# Minibinder design against a DUF4384 domain-containing protein from Deinococcales

Target sequence: MNKALLLTALSLGLSACTVSVRPGVTVVSAAQANLIQNFQPSRGEGSSYFVGESVSFRFSSRTAGYLTLVSLDPNGRGNVLQQNIYVPAGTTVLPRPSDRVTFDLTPPRGLQRVRAIFTTVRPTTQIVFSGQYDRGGWNTYTDSYVQGYGPEQRDVYETFFYIR

Starting binder: QEHDFDALFERFGLGDVEAELTYITEYRPDEDDPDDIIIDYGFEIRGLGGSDDIEYVDFGFRYDADEDRFYFDYYDLYSNDTSIWPRDR

Predicted complex (target, then binder):
């Protein structure tokens, strides 16, 4: 082991001056229509999965529209799982059979926050994450994706689970 | 409490990588046990196997309520930068 690596790792770990702990789950988005209901992972909100398992999500929508599914890792990195996909009114499970994918779980372990971002019209933009987000920055960015739509045309619903 | 990360890097064959601590998180894997606490230290690493690619190693430490201390529990070595990975099937 080289000496510079040892000193760097110990110094950063001991000081912890640049790393923040992500707080618990709270999403505040007032004045949105309740277009999405019961958004949750396959084992239910707050449930646990092991690394190597797969997760799916279930929700109901009151109308057809477009869904973007995003997640925030404990390390502050965001992922776009589904982008502006059409969903019918009623119950949807993601990923859909026609998507021909699974959502496989890998490290980092810990709390996963997942947002379903819904509009009744097709968005003209896409969410792209880069770098690390704190909880507030991620909430602000994902909320801003739909702020150009009237409150009757949009909804944001958050759930969570743990990777162990 | 302080941890000897140099020893952990050596123990897991990562002695030659360049590493940067990028996050520290705390989580409670069992909601019914308030003493079931993990602190996870996440590093970006370079030079594994001579590669230029960035990879990640996390070291998890579990709380021992009897000793009021954290002890090393696991490590994860991975190349994905997010926990949920869409895979073709």

All structures and binding effects here are computed rather than measured, so they may be mistaken.

## Design 1

The mutation is E to A at position 44, in the binder's second strand, where the glutamate forms a salt bridge with target R77. It is predicted to be tolerated, ranking about level with the starting binder, which remains the running best.

Alanine makes no lasting contact, and the binder settles differently, with its P29 leaving target R164 and its P86 leaving target L81. The salt bridge appears dispensable, perhaps because exposed charges are nearly as comfortable in water as paired.

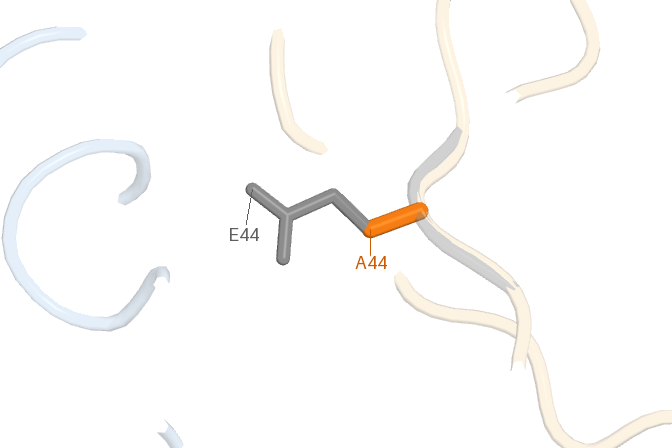
E to A at position 44, with the old binder laid onto the new pose and no target residue close enough to draw; close-ups show old side chains in gray, new ones in orange and target residues in blue. In every panel, a dashed line is a polar contact in that particular model; the text follows the consensus of the predictions, so the two can differ.

## Design 2

This design combines E to Q at position 44 with N to I at position 80. Binder E44 pairs with target R77, while the loop residue N80 only grazes target T106. The calculation strongly disfavors the pair, and the starting binder stays.

No reliable binding arrangement emerges. Since alanine is tolerated at position 44, losing the charge is an unlikely explanation by itself. Isoleucine may suit the loop poorly, but neither mutation is tested alone.

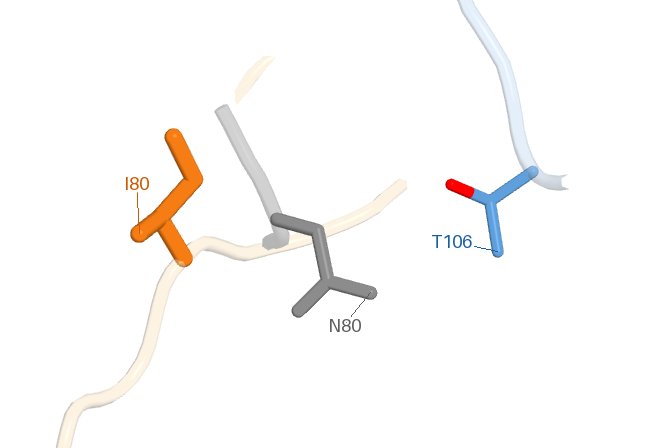
N to I at position 80 near target T106, with the variant laid onto the earlier pose.

## Design 3

The mutations are H to F at position 3, in the binder's opening loop, and E to D at position 18, in its first strand. Neither original residue has a consistent target contact. Together they are predicted to be advantageous, and this design becomes the running best.

F3 just brushes target L6, and D18 makes no steady contact. As the binder repositions, its R87 gains a salt bridge with target D104, while its P86 loses touch with target L81 and F103. The benefit may be indirect and cannot be assigned to either mutation.

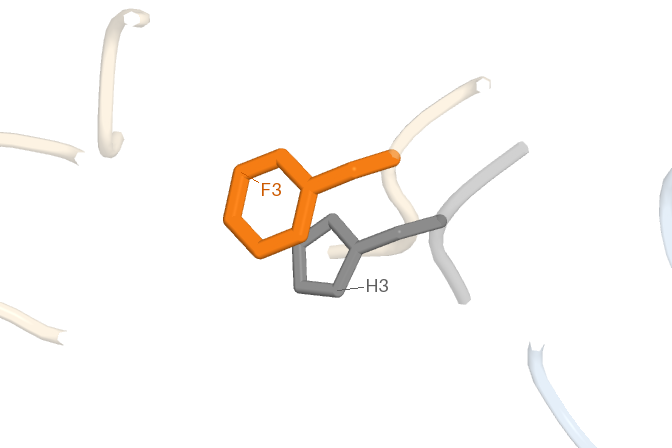
H to F at position 3, with no target residue near enough to show.

## Design 4

Next is I to P at position 54, a binder loop residue with no regular target contact. The mutation is predicted to diminish binding and is not kept.

Proline makes no steady contact either. Elsewhere, binder P86 regains target F103, and binder E44 loses its bridge to target R77. That bridge looked dispensable earlier, so the contacts explain little. Proline's rigid backbone may strain the loop.

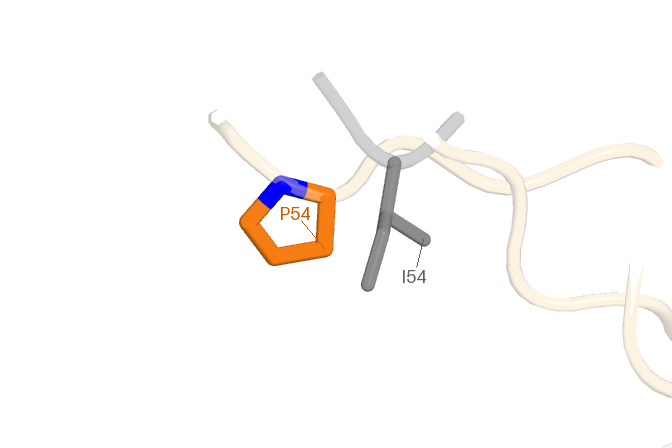
I to P at position 54, with no target residue within drawing range.

## Design 5

Neighbors in the binder's second strand change together: I to Q at position 39 and D to N at position 40. Neither has a persistent contact with the target. The pair is predicted to boost binding greatly, and both mutations carry forward in the new running best.

Q39 and N40 also stay off the interface. Binder D81 comes to rest against target R77, while binder I84 loses a backbone hydrogen bond to target N79. These small changes hardly explain so large a gain. One possibility is that removing a negative charge helps this very acidic binder hold its fold, though the mutations are never separated.

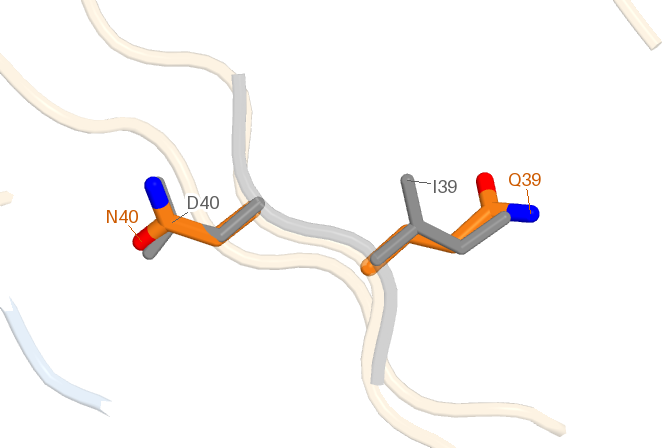
I to Q at position 39 and D to N at position 40, with no target residue close enough to appear.

## Design 6

Here Y to E at position 23 accompanies T to A at position 82. Binder Y23, in the first strand, lies against target N75. The loop residue T82 touches and hydrogen-bonds to target N79, and its backbone bonds to target T106. The combination is predicted to be severely damaging, so the running best stands.

The calculation cannot place this binder with confidence. Glutamate replaces a broad aromatic surface with a charge, and alanine lacks threonine's hydrogen-bonding hydroxyl. Either loss could be responsible.

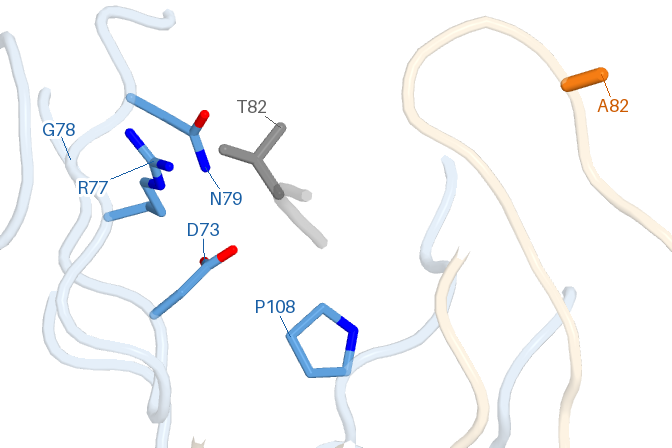
T to A at position 82, laid onto the earlier pose among target D73, R77, G78, N79 and P108.

## Design 7

The mutation is R to E at position 69, in the binder's fourth strand, where arginine has no stable target contact. Predicted binding is essentially unchanged, and the running best keeps its arginine.

Glutamate does not engage the target either. A tolerated charge reversal suggests that this position has little influence on the interface.

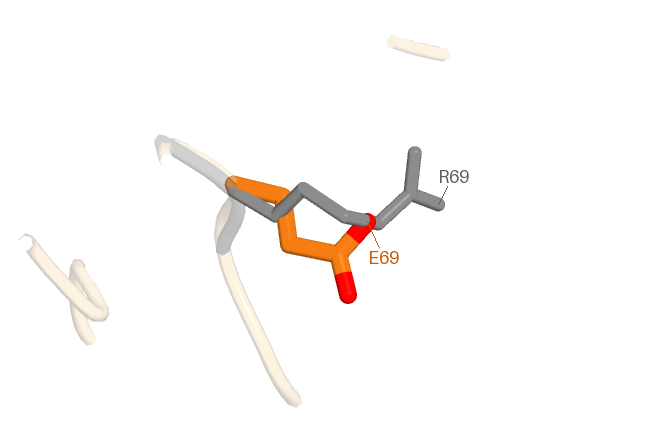
R to E at position 69, with the old binder laid onto the new pose and no target residue near enough to draw.

## Design 8

This design makes Y to T at position 23 and P to L at position 29. Binder Y23 rests on target N75, and P29, in the loop after the first strand, sits against target Y162 and R164. The mutations are predicted to destabilize the complex substantially and are dropped.

Locally things look reasonable: T23 touches and hydrogen-bonds to N75, and L29 keeps proline's partners. However, the binder moves. Its E31 gains a hydrogen bond to target Y162 and its S83 meets target P108, but its Y27 leaves Y162, its D36 loses a salt bridge to R164, and its D81 leaves target R77. Tyrosine's bulk, proline's rigidity or both may help seat the binder.

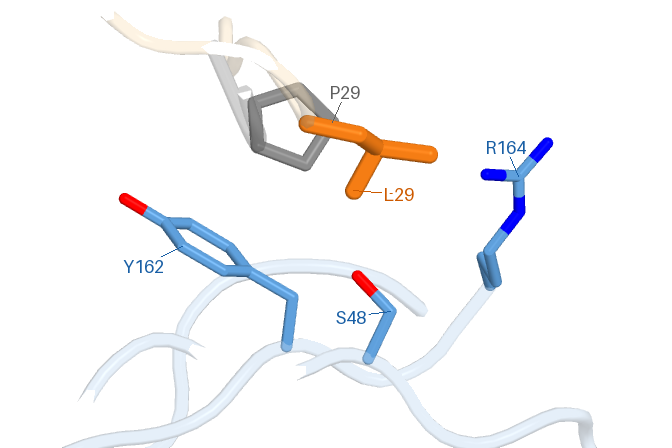
P to L at position 29, shown with target S48, Y162 and R164.

## Design 9

The mutation is T to L at position 25, in the binder's first strand, where threonine leans against target P74. It is heavily disfavored by the calculation, leaving the running best unchanged.

Leucine still touches P74, so the contacts do not account for the drop. Threonine is compact and branches close to the backbone, a shape that suits strands. The longer leucine may crowd the site or support the strand less well.

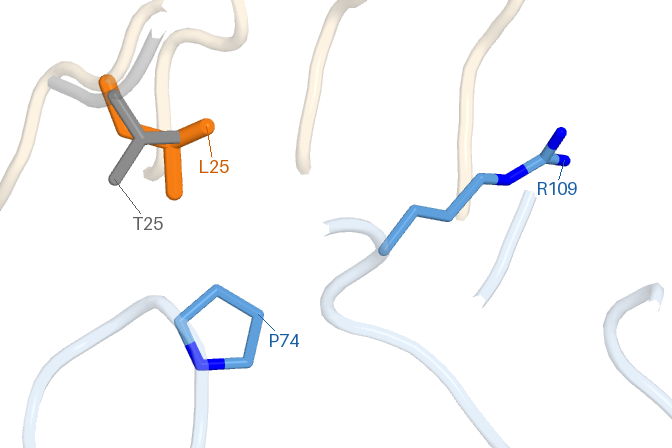
T to L at position 25, beside target P74 and R109.

## Design 10

At the binder's tail, the mutations are D to L at position 88 and R to L at position 89. D88 lightly touches target R100 and V101. R89 lies along target R100, V101 and T102, sharing a backbone hydrogen bond with R100. A large loss of binding is predicted, and neither mutation is retained.

No dependable complex is modelled. Leucine can make the same backbone bonds, so side chains are the likelier cause. This exposed end may need polar residues, although the two positions cannot be judged separately.

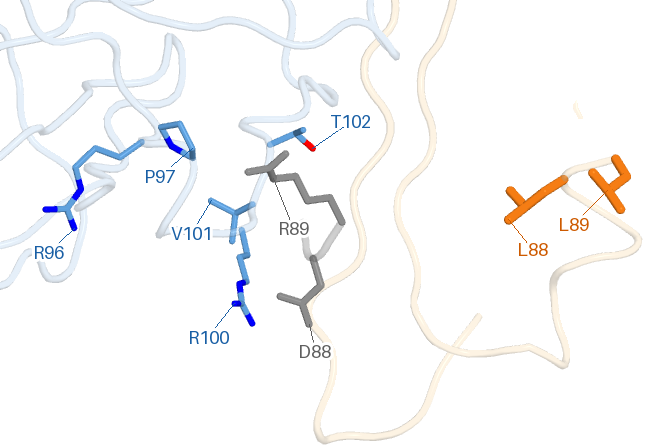
D to L at position 88 and R to L at position 89, laid onto the earlier pose near target R96, P97, R100, V101 and T102.

## Design 11

This time Y to E at position 23 is paired with S to G at position 83. Binder Y23 contacts target N75. S83, in the loop before the last strand, hydrogen-bonds through its backbone to target D73 and T106, and through its side chain to target Q112 and the backbone of T106 and P108. The pair is predicted to be highly damaging, and the running best holds.

The binder's placement becomes uncertain. Glycine removes the hydroxyl and loosens the backbone, plausibly undoing this network. Yet every design replacing Y23 has also fared badly, so serine's contribution is not isolated.

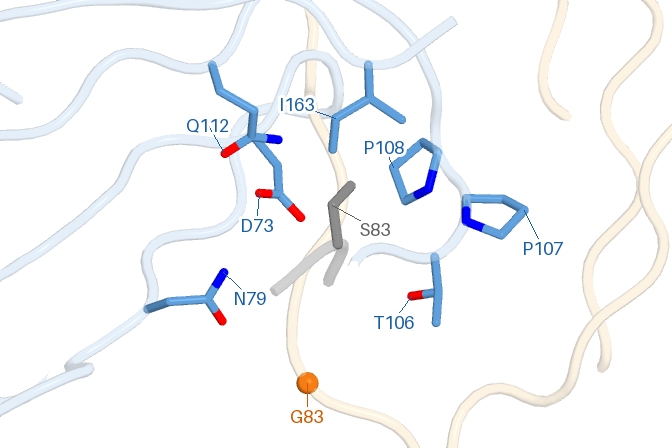
S to G at position 83, laid onto the earlier pose amid target D73, N79, T106, P107, P108, Q112 and I163.

## Design 12

The mutation is D to F at position 36, a binder loop residue that forms a salt bridge with target R164. It is predicted to stabilize the complex, and F36 joins the running best.

Phenylalanine now lies against the same arginine. An aromatic ring can cover arginine's flat charged group and hydrocarbon stem, and it costs less than aspartate to take out of water. That probably outweighs the lost bridge.

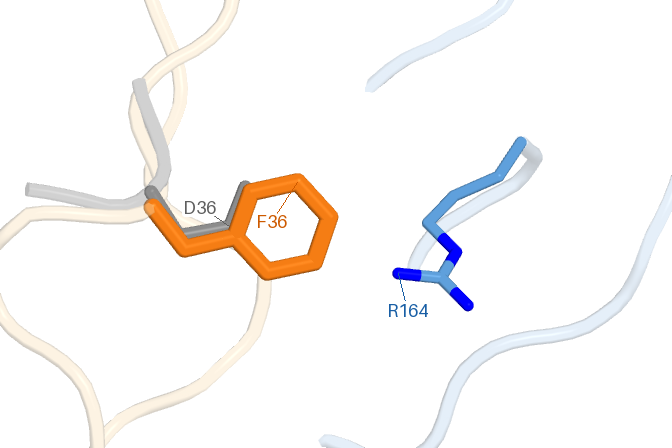
D to F at position 36, next to target R164.

## Design 13

The mutations are P to Q at position 29 and Y to R at position 78. Binder P29 contacts target Y162 and R164, while Y78, in the fourth strand, covers target P107 and P108. The calculation disfavors this design by a wide margin, so it is set aside.

No convincing docked structure results. Aromatic rings fit well against prolines, and arginine would bring positive charge near target R109. Glutamine also gives up proline's constraint on the loop. Either or both could matter.

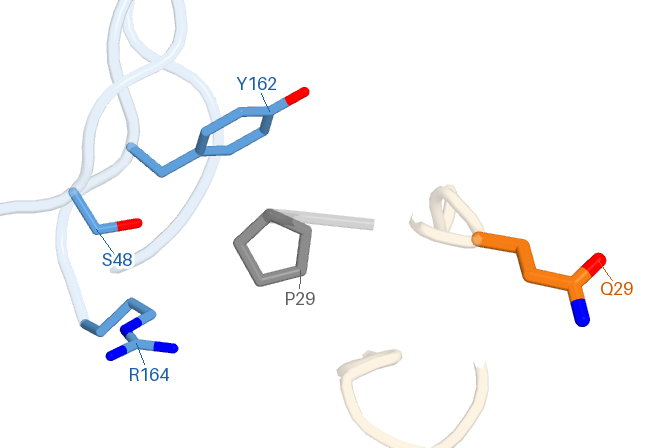
P to Q at position 29, laid onto the earlier pose with target S48, Y162 and R164.

## Design 14

The mutation is E to F at position 31, a binder loop residue without a sustained target contact. It is predicted to diminish binding sharply and is not adopted.

F31 reaches target R109, I163 and R164, with a backbone hydrogen bond to R164. The binder shifts, so its E26 pairs with target R113 and its R28 lies against target G110 and Y162. Meanwhile, binder Y27 loses target R109, G110 and Y162. The new ring seems to pull the binder into a poorer arrangement at Y27's expense.

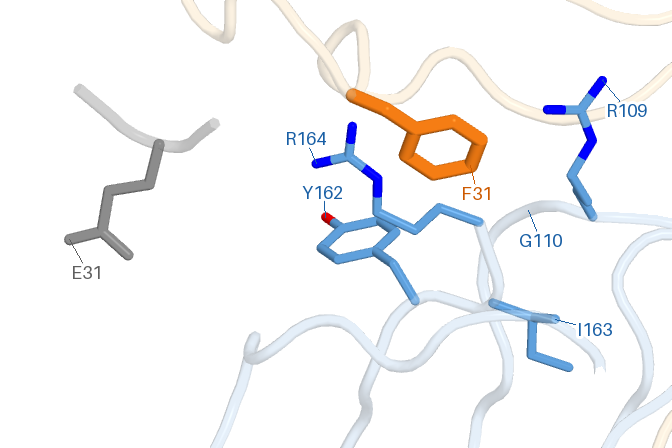
E to F at position 31, with the old binder laid onto the new pose near target R109, G110, Y162, I163 and R164.

## Design 15

This design combines R to H at position 28 with I to L at position 84. The backbone of binder loop residue R28 hydrogen-bonds to target Y162. I84, in the last strand, nestles among target N79, L81, F103, L105 and Q112. The pair is predicted to destabilize the complex greatly, and the running best is retained.

Neither new residue holds a steady contact. The binder is displaced, its S83 no longer rests against target D73, and its R87 loses the bridge to target D104. The largely hydrophobic pocket may require isoleucine's shape, but H28 could also be responsible.

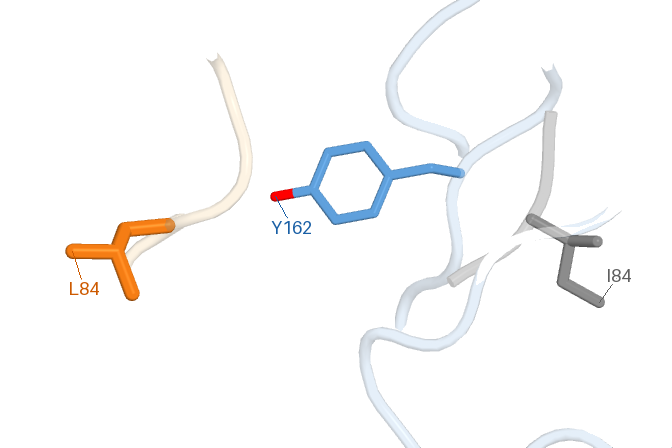
R to H at position 28 and I to L at position 84, with the old binder laid onto the new pose and target Y162 drawn.

## The best design and what the target wants

Design 12 is best overall, with a confidently modelled interface and predicted binding far better than the start. It carries H to F at position 3, E to D at position 18, D to F at position 36, I to Q at position 39 and D to N at position 40.

Final sequence: QEFDFDALFERFGLGDVDAELTYITEYRPDEDDPDFIIQNYGFEIRGLGGSDDIEYVDFGFRYDADEDRFYFDYYDLYSNDTSIWPRDR

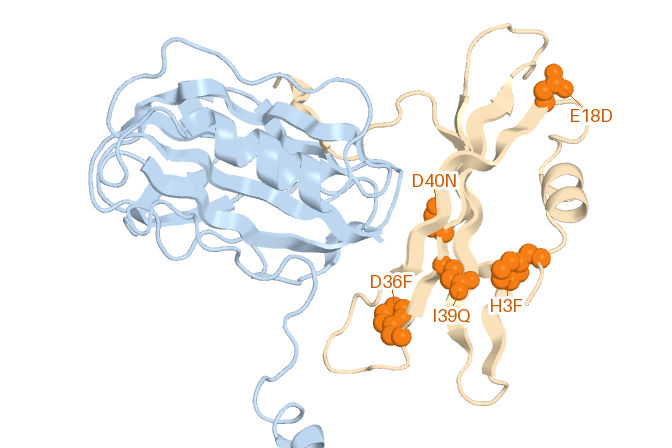
The final complex, with the target in pale blue, the binder in pale orange and side chains that differ from the start as orange spheres.

The predictions favor a binder whose tail pairs as a strand with the target, using the backbones of S83, W85, R87 and R89 against target T106, D104, T102 and R100. Along it, hydrophobic I84 and P86 cover the patch around target L81 and F103, small hydroxyl-bearing T82 and S83 supply hydrogen bonds, and R87 pairs with target D104.

The modelled interface also relies on rings: binder Y23 at target N75, Y78 at P107 and P108, Y27 and Y74 at R109, and P29 and F36 at R164. Acidic binder D76 and D81 complement target R109 and R77. Single mutations support phenylalanine over aspartate at position 36 and threonine over leucine at 25, while evidence for the other interface preferences comes from contacts or paired mutations.

Away from the interface, the predictions favor keeping F3 with D18 and Q39 with N40, and they tolerate alanine at 44 or glutamate at 69. They argue against proline at 54, phenylalanine at 31, a pair of leucines at the tail, and combinations that disturb the interface tyrosines, P29 or the stretch from position 80 to 84.